# Reading a minibinder's interface with a STAS/SEC14 domain protein

The target is a STAS/SEC14 domain-containing protein from bacterium 336/3, possibly one domain of it: MNSENLYSNNSANISYLPEISTIYLEFIGKIENDDYKASYNKLLEFILAKDASAIITDQTKSKGGSMEARAWLVVNWLPEVKKELGDKKILVAGISEAKFGFKKFISQYIEQTVKKMTPFPIEVFENLQDAINWIQKNS

The starting binder has 68 residues: MIDAAEIIFLIDVLVSVLKSDPKSKEEIVEGLEKLADYLEEAAKNNNDSSLEKTVFMAKKMAEILKKQ

Predicted structure:
């Protein structure tokens, strides 16, 4: 599958997958707060610029970020995304290697909470190809 | 109803849980509870109903993980 590099910093790479109209965000290593913020700001920019229909977030190589950065995402970034995207339907897939068998937790959380709040499926996968296949099937 | 913004946030948090050290489930739950507390205070400061849904989702995540 073809990809176009869009942006990189010390903690993240963002590329475009034109065949499935998808922005691919990959975090690598320990994610510094400024890199986290820059990466999500660029994500929004590219969703708009490419009129993307899907997003993949890949954290298989990530060693994590901070709670402060996630608070920033909710307080500062989410309002801007809602303003810019409105009711646009965007598929969102996560990629991560599950530790401690947390797949059961994910399934329970989706079933008991998320499914009641959105008609759209939400999925986390162990590899990129499965996320791509899911996006193709649900597009 | 949640939209793409909340789903992006949910995926980010869910994947961070998946990457966590499984030997410290109690620490993972505590981290989620602290995140929910941060988000709750932020939601009050913004008067944004969509932030309230995000707070609810984070709190529920911690509750369900506790019962695992």
């Amino acid at each position: 599958m073809n990809s176009e590099n869009l942006y990189s910093n010390n903690s993240a790479n963002i590329s475009y997958l034109p065949e499935i109209s998808t922005i691919y965000l990959e975090f690598i290593g320990k994610i510094e707060n400024d890199d986290y913020k820059a990466s999500y700001n660029k994500l929004l920019e590219f969703i708009l610029a490419k009129d993307a229909s899907a997003i993949i977030t890949d954290q298989t190589k990530s060693k994590g970020g901070s709670m402060e950065a996630r608070a920033w995402l909710v307080v500062n970034w989410l309002p801007e995304v809602k303003k810019e995207l409105g009711d646009k339907k965007i598929l969102v897939a996560g990629i991560s290697e599950a530790k401690f068998g947390f797949k059961k937790f994910i399934s329970q959380y989706i079933e008991q909470t998320v499914k009641k709040m959105t008609p759209f499926p939400i999925e986390v996968f162990e590899n990129l190809q499965d996320a791509i296949n899911w996006i193709q099937k649900n597009s | 109803m949640i939209d793409a913004a909340e789903i992006i946030f949910l995926i980010d948090v869910l994947v961070s849980v998946l990457k966590s050290d499984p030997k410290s489930k109690e620490e993972i739950v505590e981290g989620l509870e602290k995140l929910a507390d941060y988000l709750e205070e932020a939601a009050k400061n913004n008067n944004d109903s969509s932030l309230e849904k995000t707070v609810f989702m984070a709190k529920k995540m911690a509750e369900i993980l506790k019962k695992q």

The target's site combines helices, loops and a hydrophobic stretch of sheet that includes Ile55, Val92, Ile122 and Val124. The binder's first helix lies along this sheet and also meets a polar cluster formed by target Tyr36, Tyr40 and Arg70. Its second helix rests near target Met67 and Val74, and its third follows the target from Phe102 to Met117.

All structures here, and all judgments of whether a swap strengthens, weakens or preserves binding, are computed rather than measured. Swaps always refer to the binder. Each new design is made from, and compared with, the working design: the best so far, initially the starting binder.

## The first helix and its flanking contacts

The first design pairs Glu6Leu with Leu65Val, and its complex is predicted to hold less tightly than the working design's. No reliable pose emerges, so we reason from the old contacts. Leucine cannot keep Glu6's salt bridge to target Lys82, and valine has less reach toward target Phe102 and Phe105. Either loss could matter.

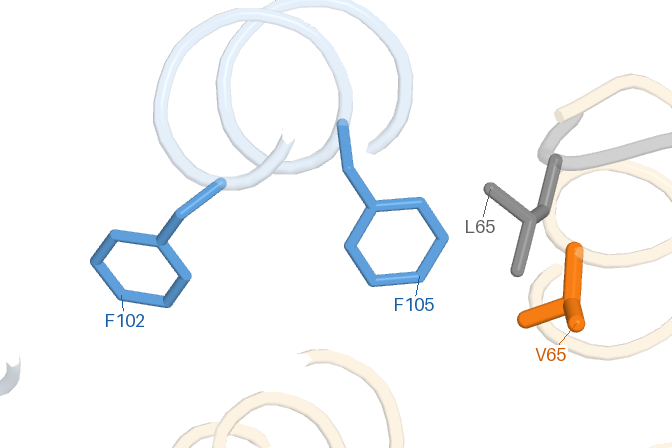
Leu65Val beside target Phe102 and Phe105, with the old side chain gray, the new one orange and target residues blue. Here and below, any dashes link polar atoms that lie close in one sampled model; only those that persist from model to model count as bonds in the text.

With Asp12Phe and Val15Thr, the modelled binder appears to grip the target less tightly. Its placement is uncertain. Binder Asp12 hydrogen-bonds to target Tyr36 and Tyr40 and pairs with Arg70, none of which phenylalanine's side chain can reproduce. Threonine, meanwhile, brings a hydroxyl to where Val15 packs against the target's sheet.

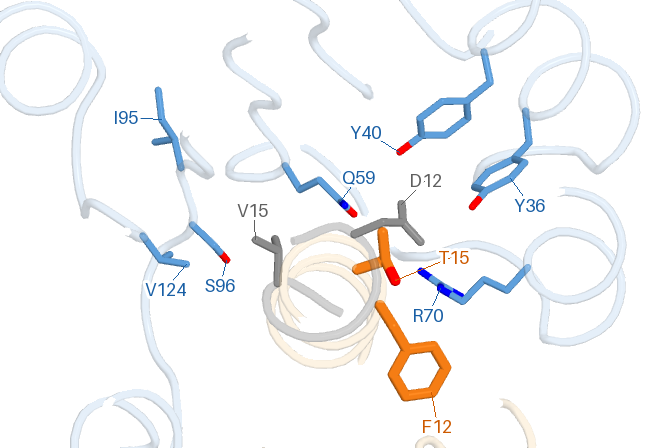
Asp12Phe and Val15Thr, overlaid on the earlier pose, with target Tyr36, Tyr40, Arg70 and Val124.

Under Asn46Tyr and Leu65Ile, predicted affinity moves downward. Binder Asn46 only grazes target Val75, whereas Leu65 rests on target Phe102 and Phe105. Isoleucine branches closer to the backbone and may fit those rings poorly, but this paired design, which lacks a dependable pose, cannot separate the effects.

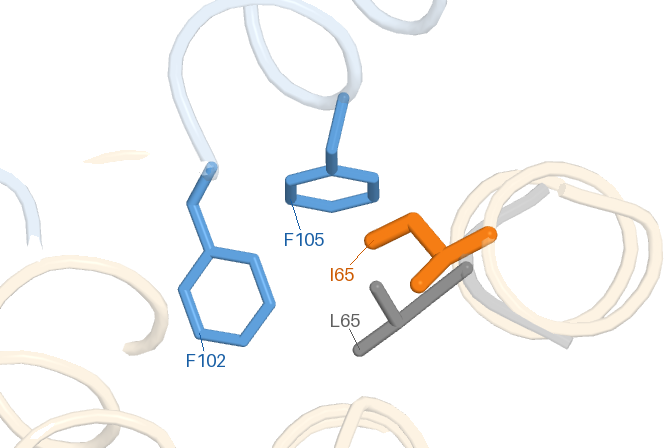
Leu65Ile, overlaid on the earlier pose, with target Phe102 and Phe105.

Per the model, Ser16Ala with Lys19Met probably impairs recognition of the target. Binder Ser16 hardly reaches target Arg70, while Lys19 donates a hydrogen bond to the backbone of target Thr60. The new contacts are unresolved, but methionine has no side-chain donor to keep that bond.

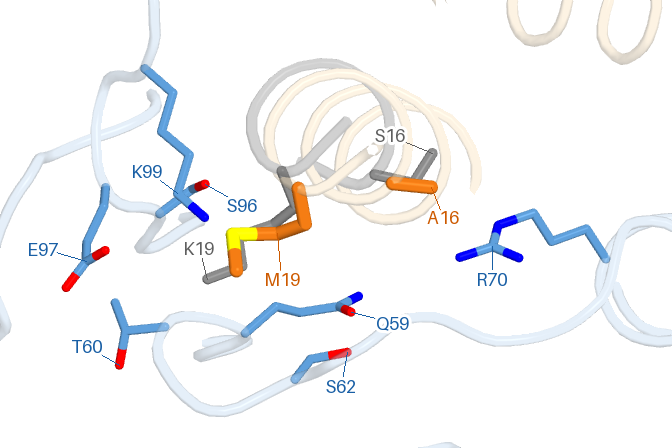
Lys19Met and Ser16Ala near target Gln59, Thr60, Ser62 and Arg70.

The Asp3Ile and Met57Val variant is expected to form a looser complex than the working design. Binder Asp3 brushes target Lys82, and Met57 lies against target Met117. Removing a negative charge near lysine or shortening a packing side chain could each cost something, though no trustworthy pose confirms either.

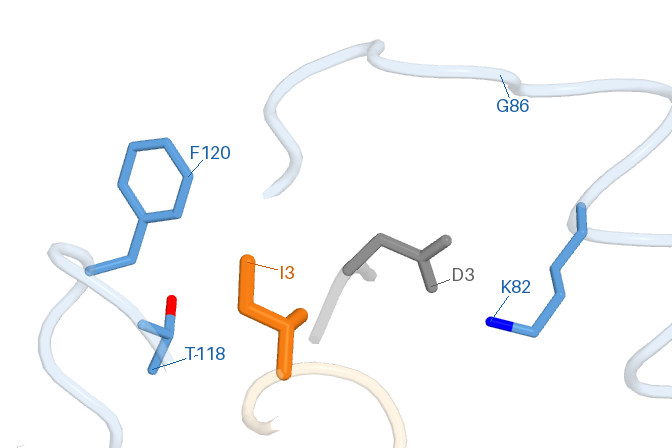
Asp3Ile, overlaid on the earlier pose, with target Lys82, Gly86, Thr118 and Phe120.

## The hydrophobic face of the first helix

With Ile8Val and Leu14Phe, the binder appears in the prediction to bind less tightly. Valine trims a side chain nestled among target Ile55, Trp77 and Val92, while phenylalanine enlarges one lying against target Ile106 and Tyr109. A gap and crowding are both plausible, but the model cannot place this design securely.

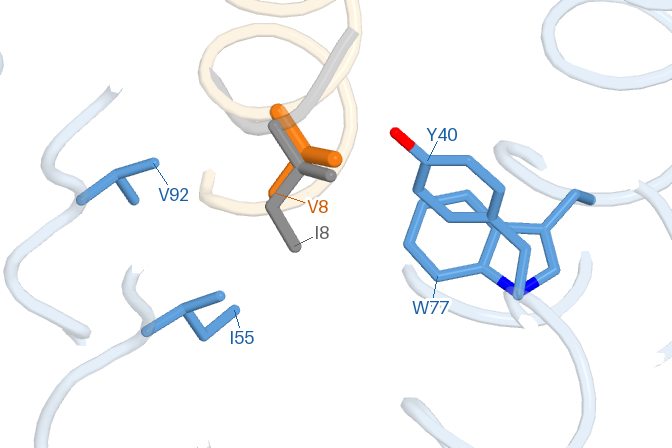
Ile8Val among target Tyr40, Ile55, Trp77 and Val92.

Under Leu14Trp and Leu18Tyr, computed affinity falls. Both binder leucines touch target Ile106, and Leu18 also fits against target Ser96, Ala98, Phe102 and Val124. Large, rigid rings may not fit where the leucines do; without a settled pose, that remains an inference.

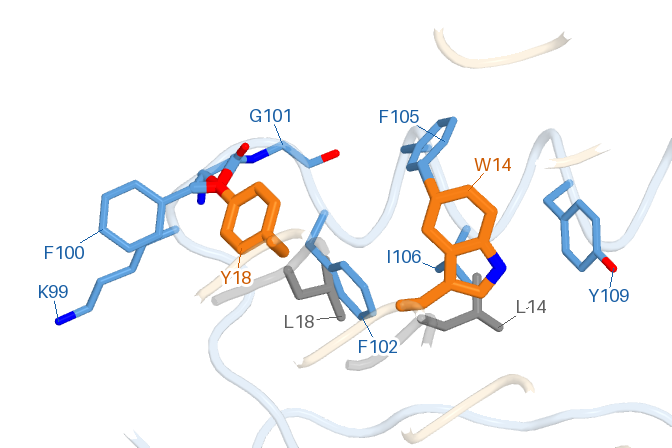
Leu18Tyr and Leu14Trp near target Phe102, Phe105, Ile106 and Tyr109.

The model suggests that Val15Met with Met57Trp probably weakens recognition. Binder Val15 sits against target Gln59, Gly94, Ser96 and Val124, and Met57 against target Met117. Both replacements need more room, but the new arrangement is too uncertain to show whether either lacks it.

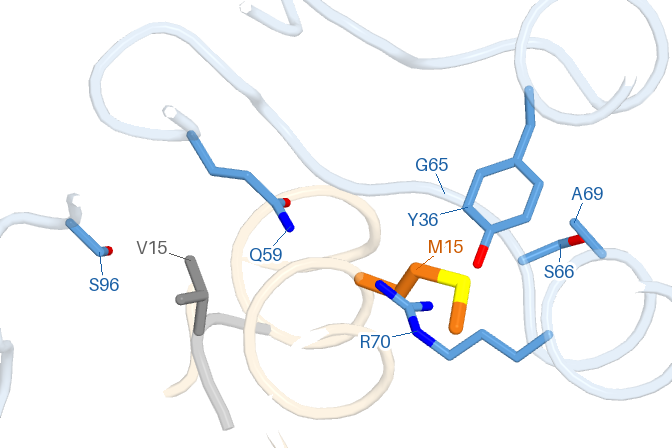
Val15Met, overlaid on the earlier pose, with target Tyr36, Gln59, Arg70 and Ser96.

The complex carrying Ile8Arg and Phe9Asn is predicted to be weaker than the working design's. No convincing pose is found. Binder Ile8 meets target Ile55, Trp77 and Val92, and Phe9 covers target Val74 and Leu78. These greasy surfaces would offer charged or polar groups little in return for shedding water.

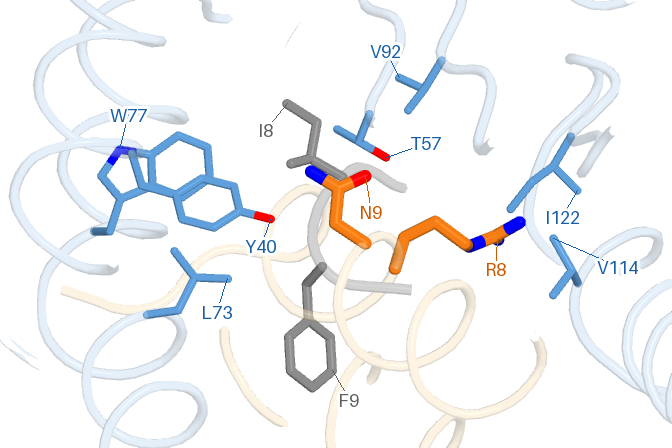
Phe9Asn and Ile8Arg, overlaid on the earlier pose, with target Tyr40, Leu73, Trp77 and Val92.

With Val15Leu alone, the modelled binder appears to bind far more tightly. Leucine keeps valine's contacts with target Gln59, Gly94 and Val124, gives up Ser96, and reaches Thr57 and Ile95. Its extra carbon probably fills the space over the sheet more completely. Nearby, binder Lys19 gains packing with target Gln59, while binder Leu18 loses target Ser96, Val124 and a backbone hydrogen bond to Lys99. This becomes the working design.

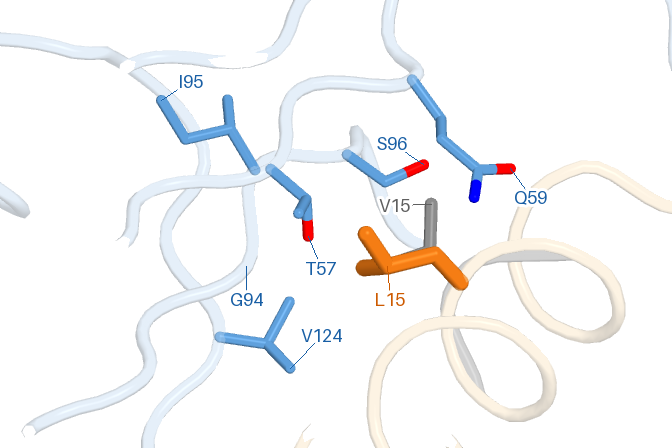
Val15Leu against target Thr57, Gln59, Gly94, Ile95, Ser96 and Val124.

## Around the binder's first turn and the target's aromatic patch

Under Pro22Trp, predicted affinity drops. In the working design, binder Pro22 tucks against target Lys99, Gly101 and Phe102, whereas tryptophan finds no lasting contact. Proline's compact ring and restricted backbone may be what holds this loop against the target.

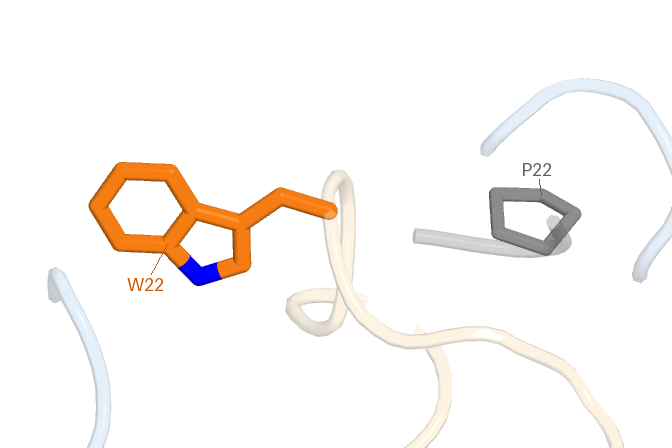
Pro22Trp, with the old binder overlaid on the new pose and no target residue close enough to draw.

Per the model, Leu65Ile on its own probably impairs recognition severely. Leucine packs against target Phe102 and Phe105, and its isomer leaves the complex without a reliable pose. Since size is unchanged, shape is the likely issue: branching next to the backbone, as isoleucine and valine both do, alters packing and suits a helix less well.

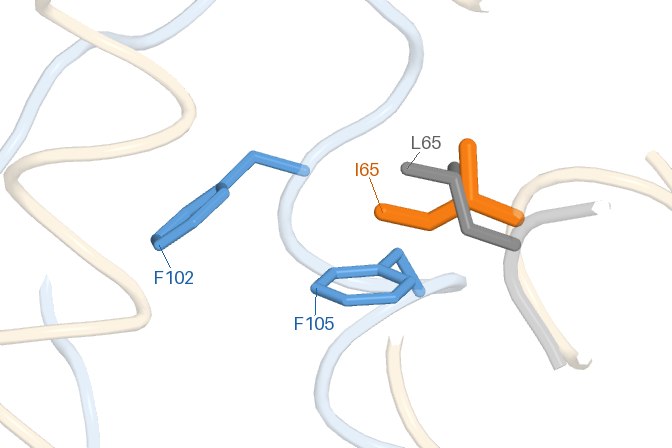
Leu65Ile beside target Phe102 and Phe105.

The Leu14Met and Leu65Phe variant is computed to bind less tightly than the working design. Methionine keeps target Ile106 but trades Phe105 for Tyr109. Phenylalanine at binder position 65 retains target Phe105 and loses Phe102. Poorer coverage of these two target rings may explain the result, and either swap could contribute.

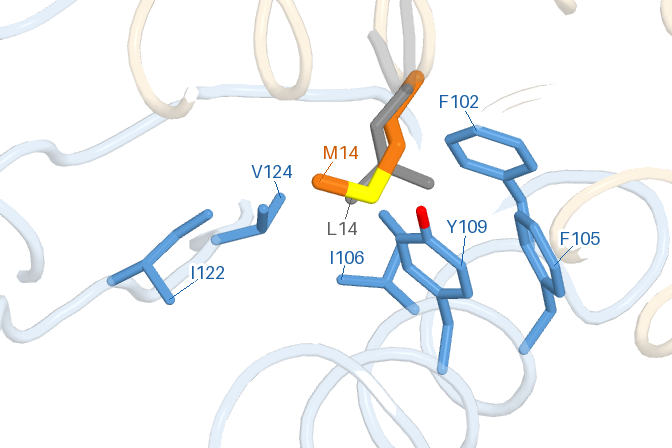
Leu14Met near target Phe102, Phe105, Ile106 and Tyr109.

With Asp21Glu, the modelled binder appears to hold on less tightly. Aspartate skims target Lys99 and Phe102, while glutamate only brushes target Lys63. The neighboring binder Pro22 also loses its packing on target Lys99 and Phe102, suggesting that even a swap that preserves charge can shift this loop.

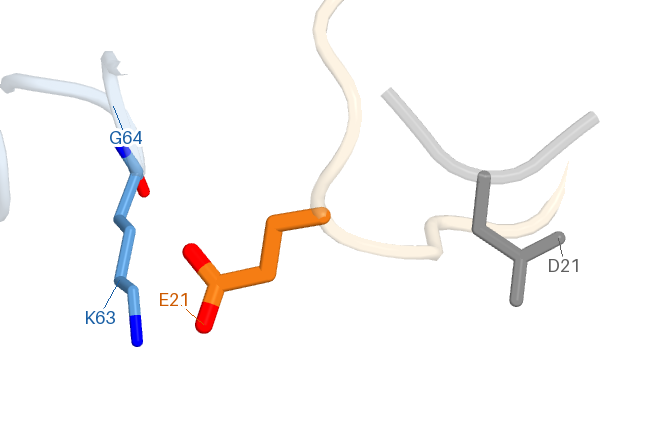
Asp21Glu near target Lys63 and Gly64, with the old binder overlaid on the new pose.

Under Ser16Ala and Lys19Asn, predicted affinity moves upward. Where serine made only glancing contact, binder Ala16 hydrogen-bonds through its backbone to target Gln59. Asn19 replaces lysine's bond to target Thr60 with bonds to target Ser96 and the backbone of Gln59. Binder Leu15 and Leu18 also pack against target Ser96.

Ser16Ala fared worse alongside Lys19Met, which hints that hydrogen bonding at position 19 matters. However, that design also lacked Leu15, so neither swap is isolated. Both join the working design.

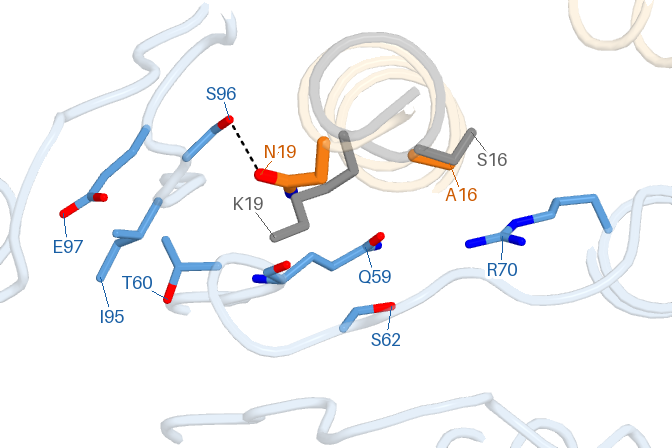
Lys19Asn and Ser16Ala near target Gln59, Thr60, Ser62 and Ser96.

According to the model, Val17Phe with Ser20Val probably damages recognition greatly. Binder position 17 leaves target Phe105 for Met67, and position 20 loses its faint contact with target Lys99 and Phe102. Farther away, binder Leu10 separates from target Tyr109 and Ile122, so the pair may disturb how the whole helix sits.

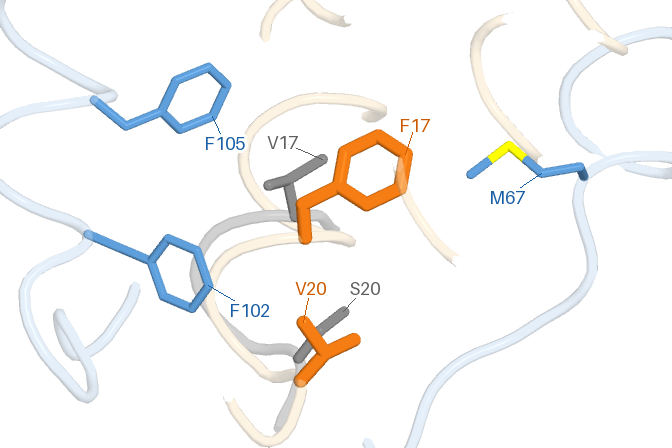
Ser20Val and Val17Phe with target Met67, Phe102 and Phe105.

## The binder's ends and the rim of the site

The complex with Ala4Leu and Ile7Arg is predicted to hold more tightly than the working design's. Alanine scarcely reaches target Lys88 and Ile90, whereas leucine packs against Leu85 and Ile90 and makes a backbone hydrogen bond to target Asp87. Arginine gives up isoleucine's contact with target Val92, keeps Ile122 and adds Phe120. It also forms a salt bridge with target Asp87 and a hydrogen bond to the backbone of Ile90.

Arginine plausibly suits this rim because its carbon chain can pack while its tip reaches polar partners. Elsewhere, binder Asn19 exchanges its bond to target Ser96 for one to the backbone of Ser62. The swaps cannot be credited separately, and both enter the working design.

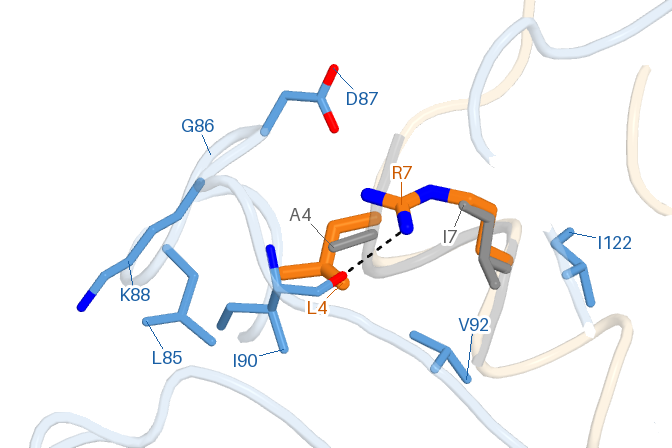
Ile7Arg and Ala4Leu near target Leu85, Asp87, Ile90 and Ile122.

With Ala5Gly and Gln68Asn, the modelled binder appears to bind about as tightly. Glycine loses most of alanine's packing against target Leu78, Val81 and Lys82. Asparagine keeps target Lys104 and the hydrogen bond to Gln108 but loses Phe105. Gains elsewhere, such as binder Ile8 meeting target Val92, may compensate. Neither swap is carried forward.

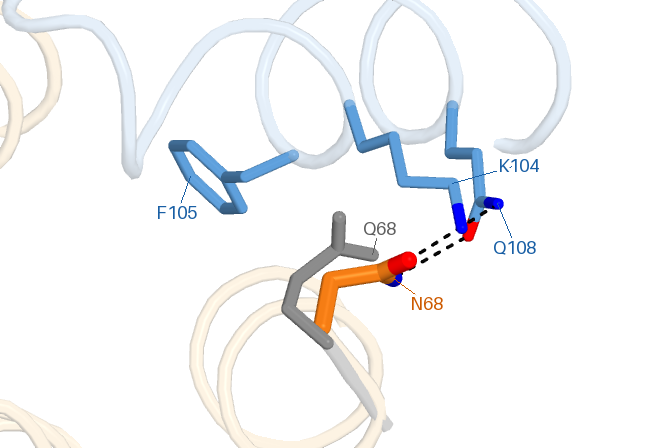
Gln68Asn beside target Lys104, Phe105 and Gln108.

Under Glu6Leu and Gly31Asp, computed affinity falls sharply. Leucine loses glutamate's salt bridge with target Lys82 and finds no stable partner. Aspartate presses a charge against target Met67, which glycine only grazed. Binder Asp3, Leu4 and Arg7 also lose their links to target Asp87. Both designs containing Glu6Leu fare worse, consistent with a useful salt bridge, though neither tests it alone.

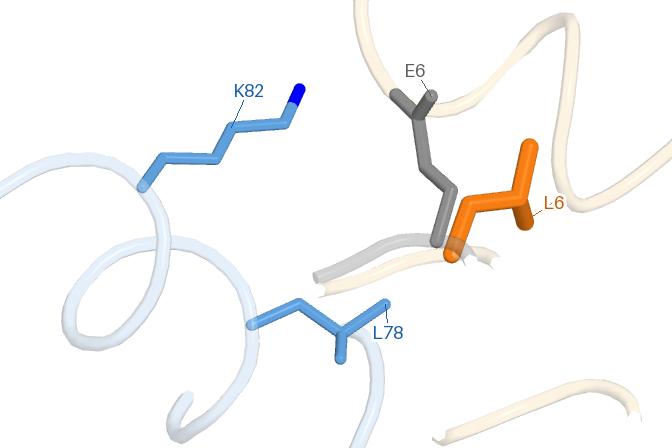
Glu6Leu near target Leu78 and Lys82.

## The interface as a whole

The best design carries Ala4Leu, Ile7Arg, Val15Leu, Ser16Ala and Lys19Asn. It is predicted to bind far better than the starting binder, with a confidently modelled interface.

Its sequence is: MIDLAERIFLIDVLLAVLNSDPKSKEEIVEGLEKLADYLEEAAKNNNDSSLEKTVFMAKKMAEILKKQ

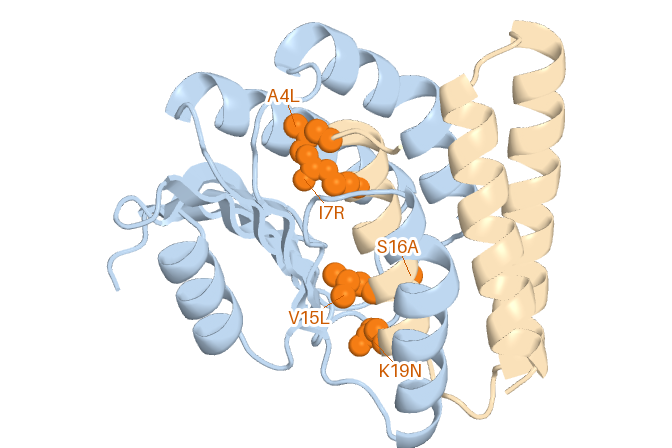
The final complex, with the target pale blue, the binder pale orange and side chains that differ from the start as orange spheres.

The predictions favor a first helix with a closely fitted hydrophobic face. Leucine at binder position 15, over the target's sheet, has the clearest support from a single swap. Binder Ile8, Phe9, Leu14 and Leu18 continue that face. Near target Phe102 and Phe105, single swaps favor keeping binder Pro22, Asp21 and especially Leu65.

The favored polar residues have specific partners, although their evidence comes from paired swaps. Binder Asp12 meets target Tyr36, Tyr40 and Arg70, and binder Asn19 bonds to the target backbone at Gln59 and Ser62. At the rim, binder Glu6 and Arg7 pair with target Lys82 and Asp87 respectively, beside the hydrophobic packing of binder Leu4.

The predictions disfavor replacing those polar side chains with hydrophobic ones, making positions 8 and 9 polar, adding large rings at 14, 17, 18 or 22, and branching next to the backbone at 65.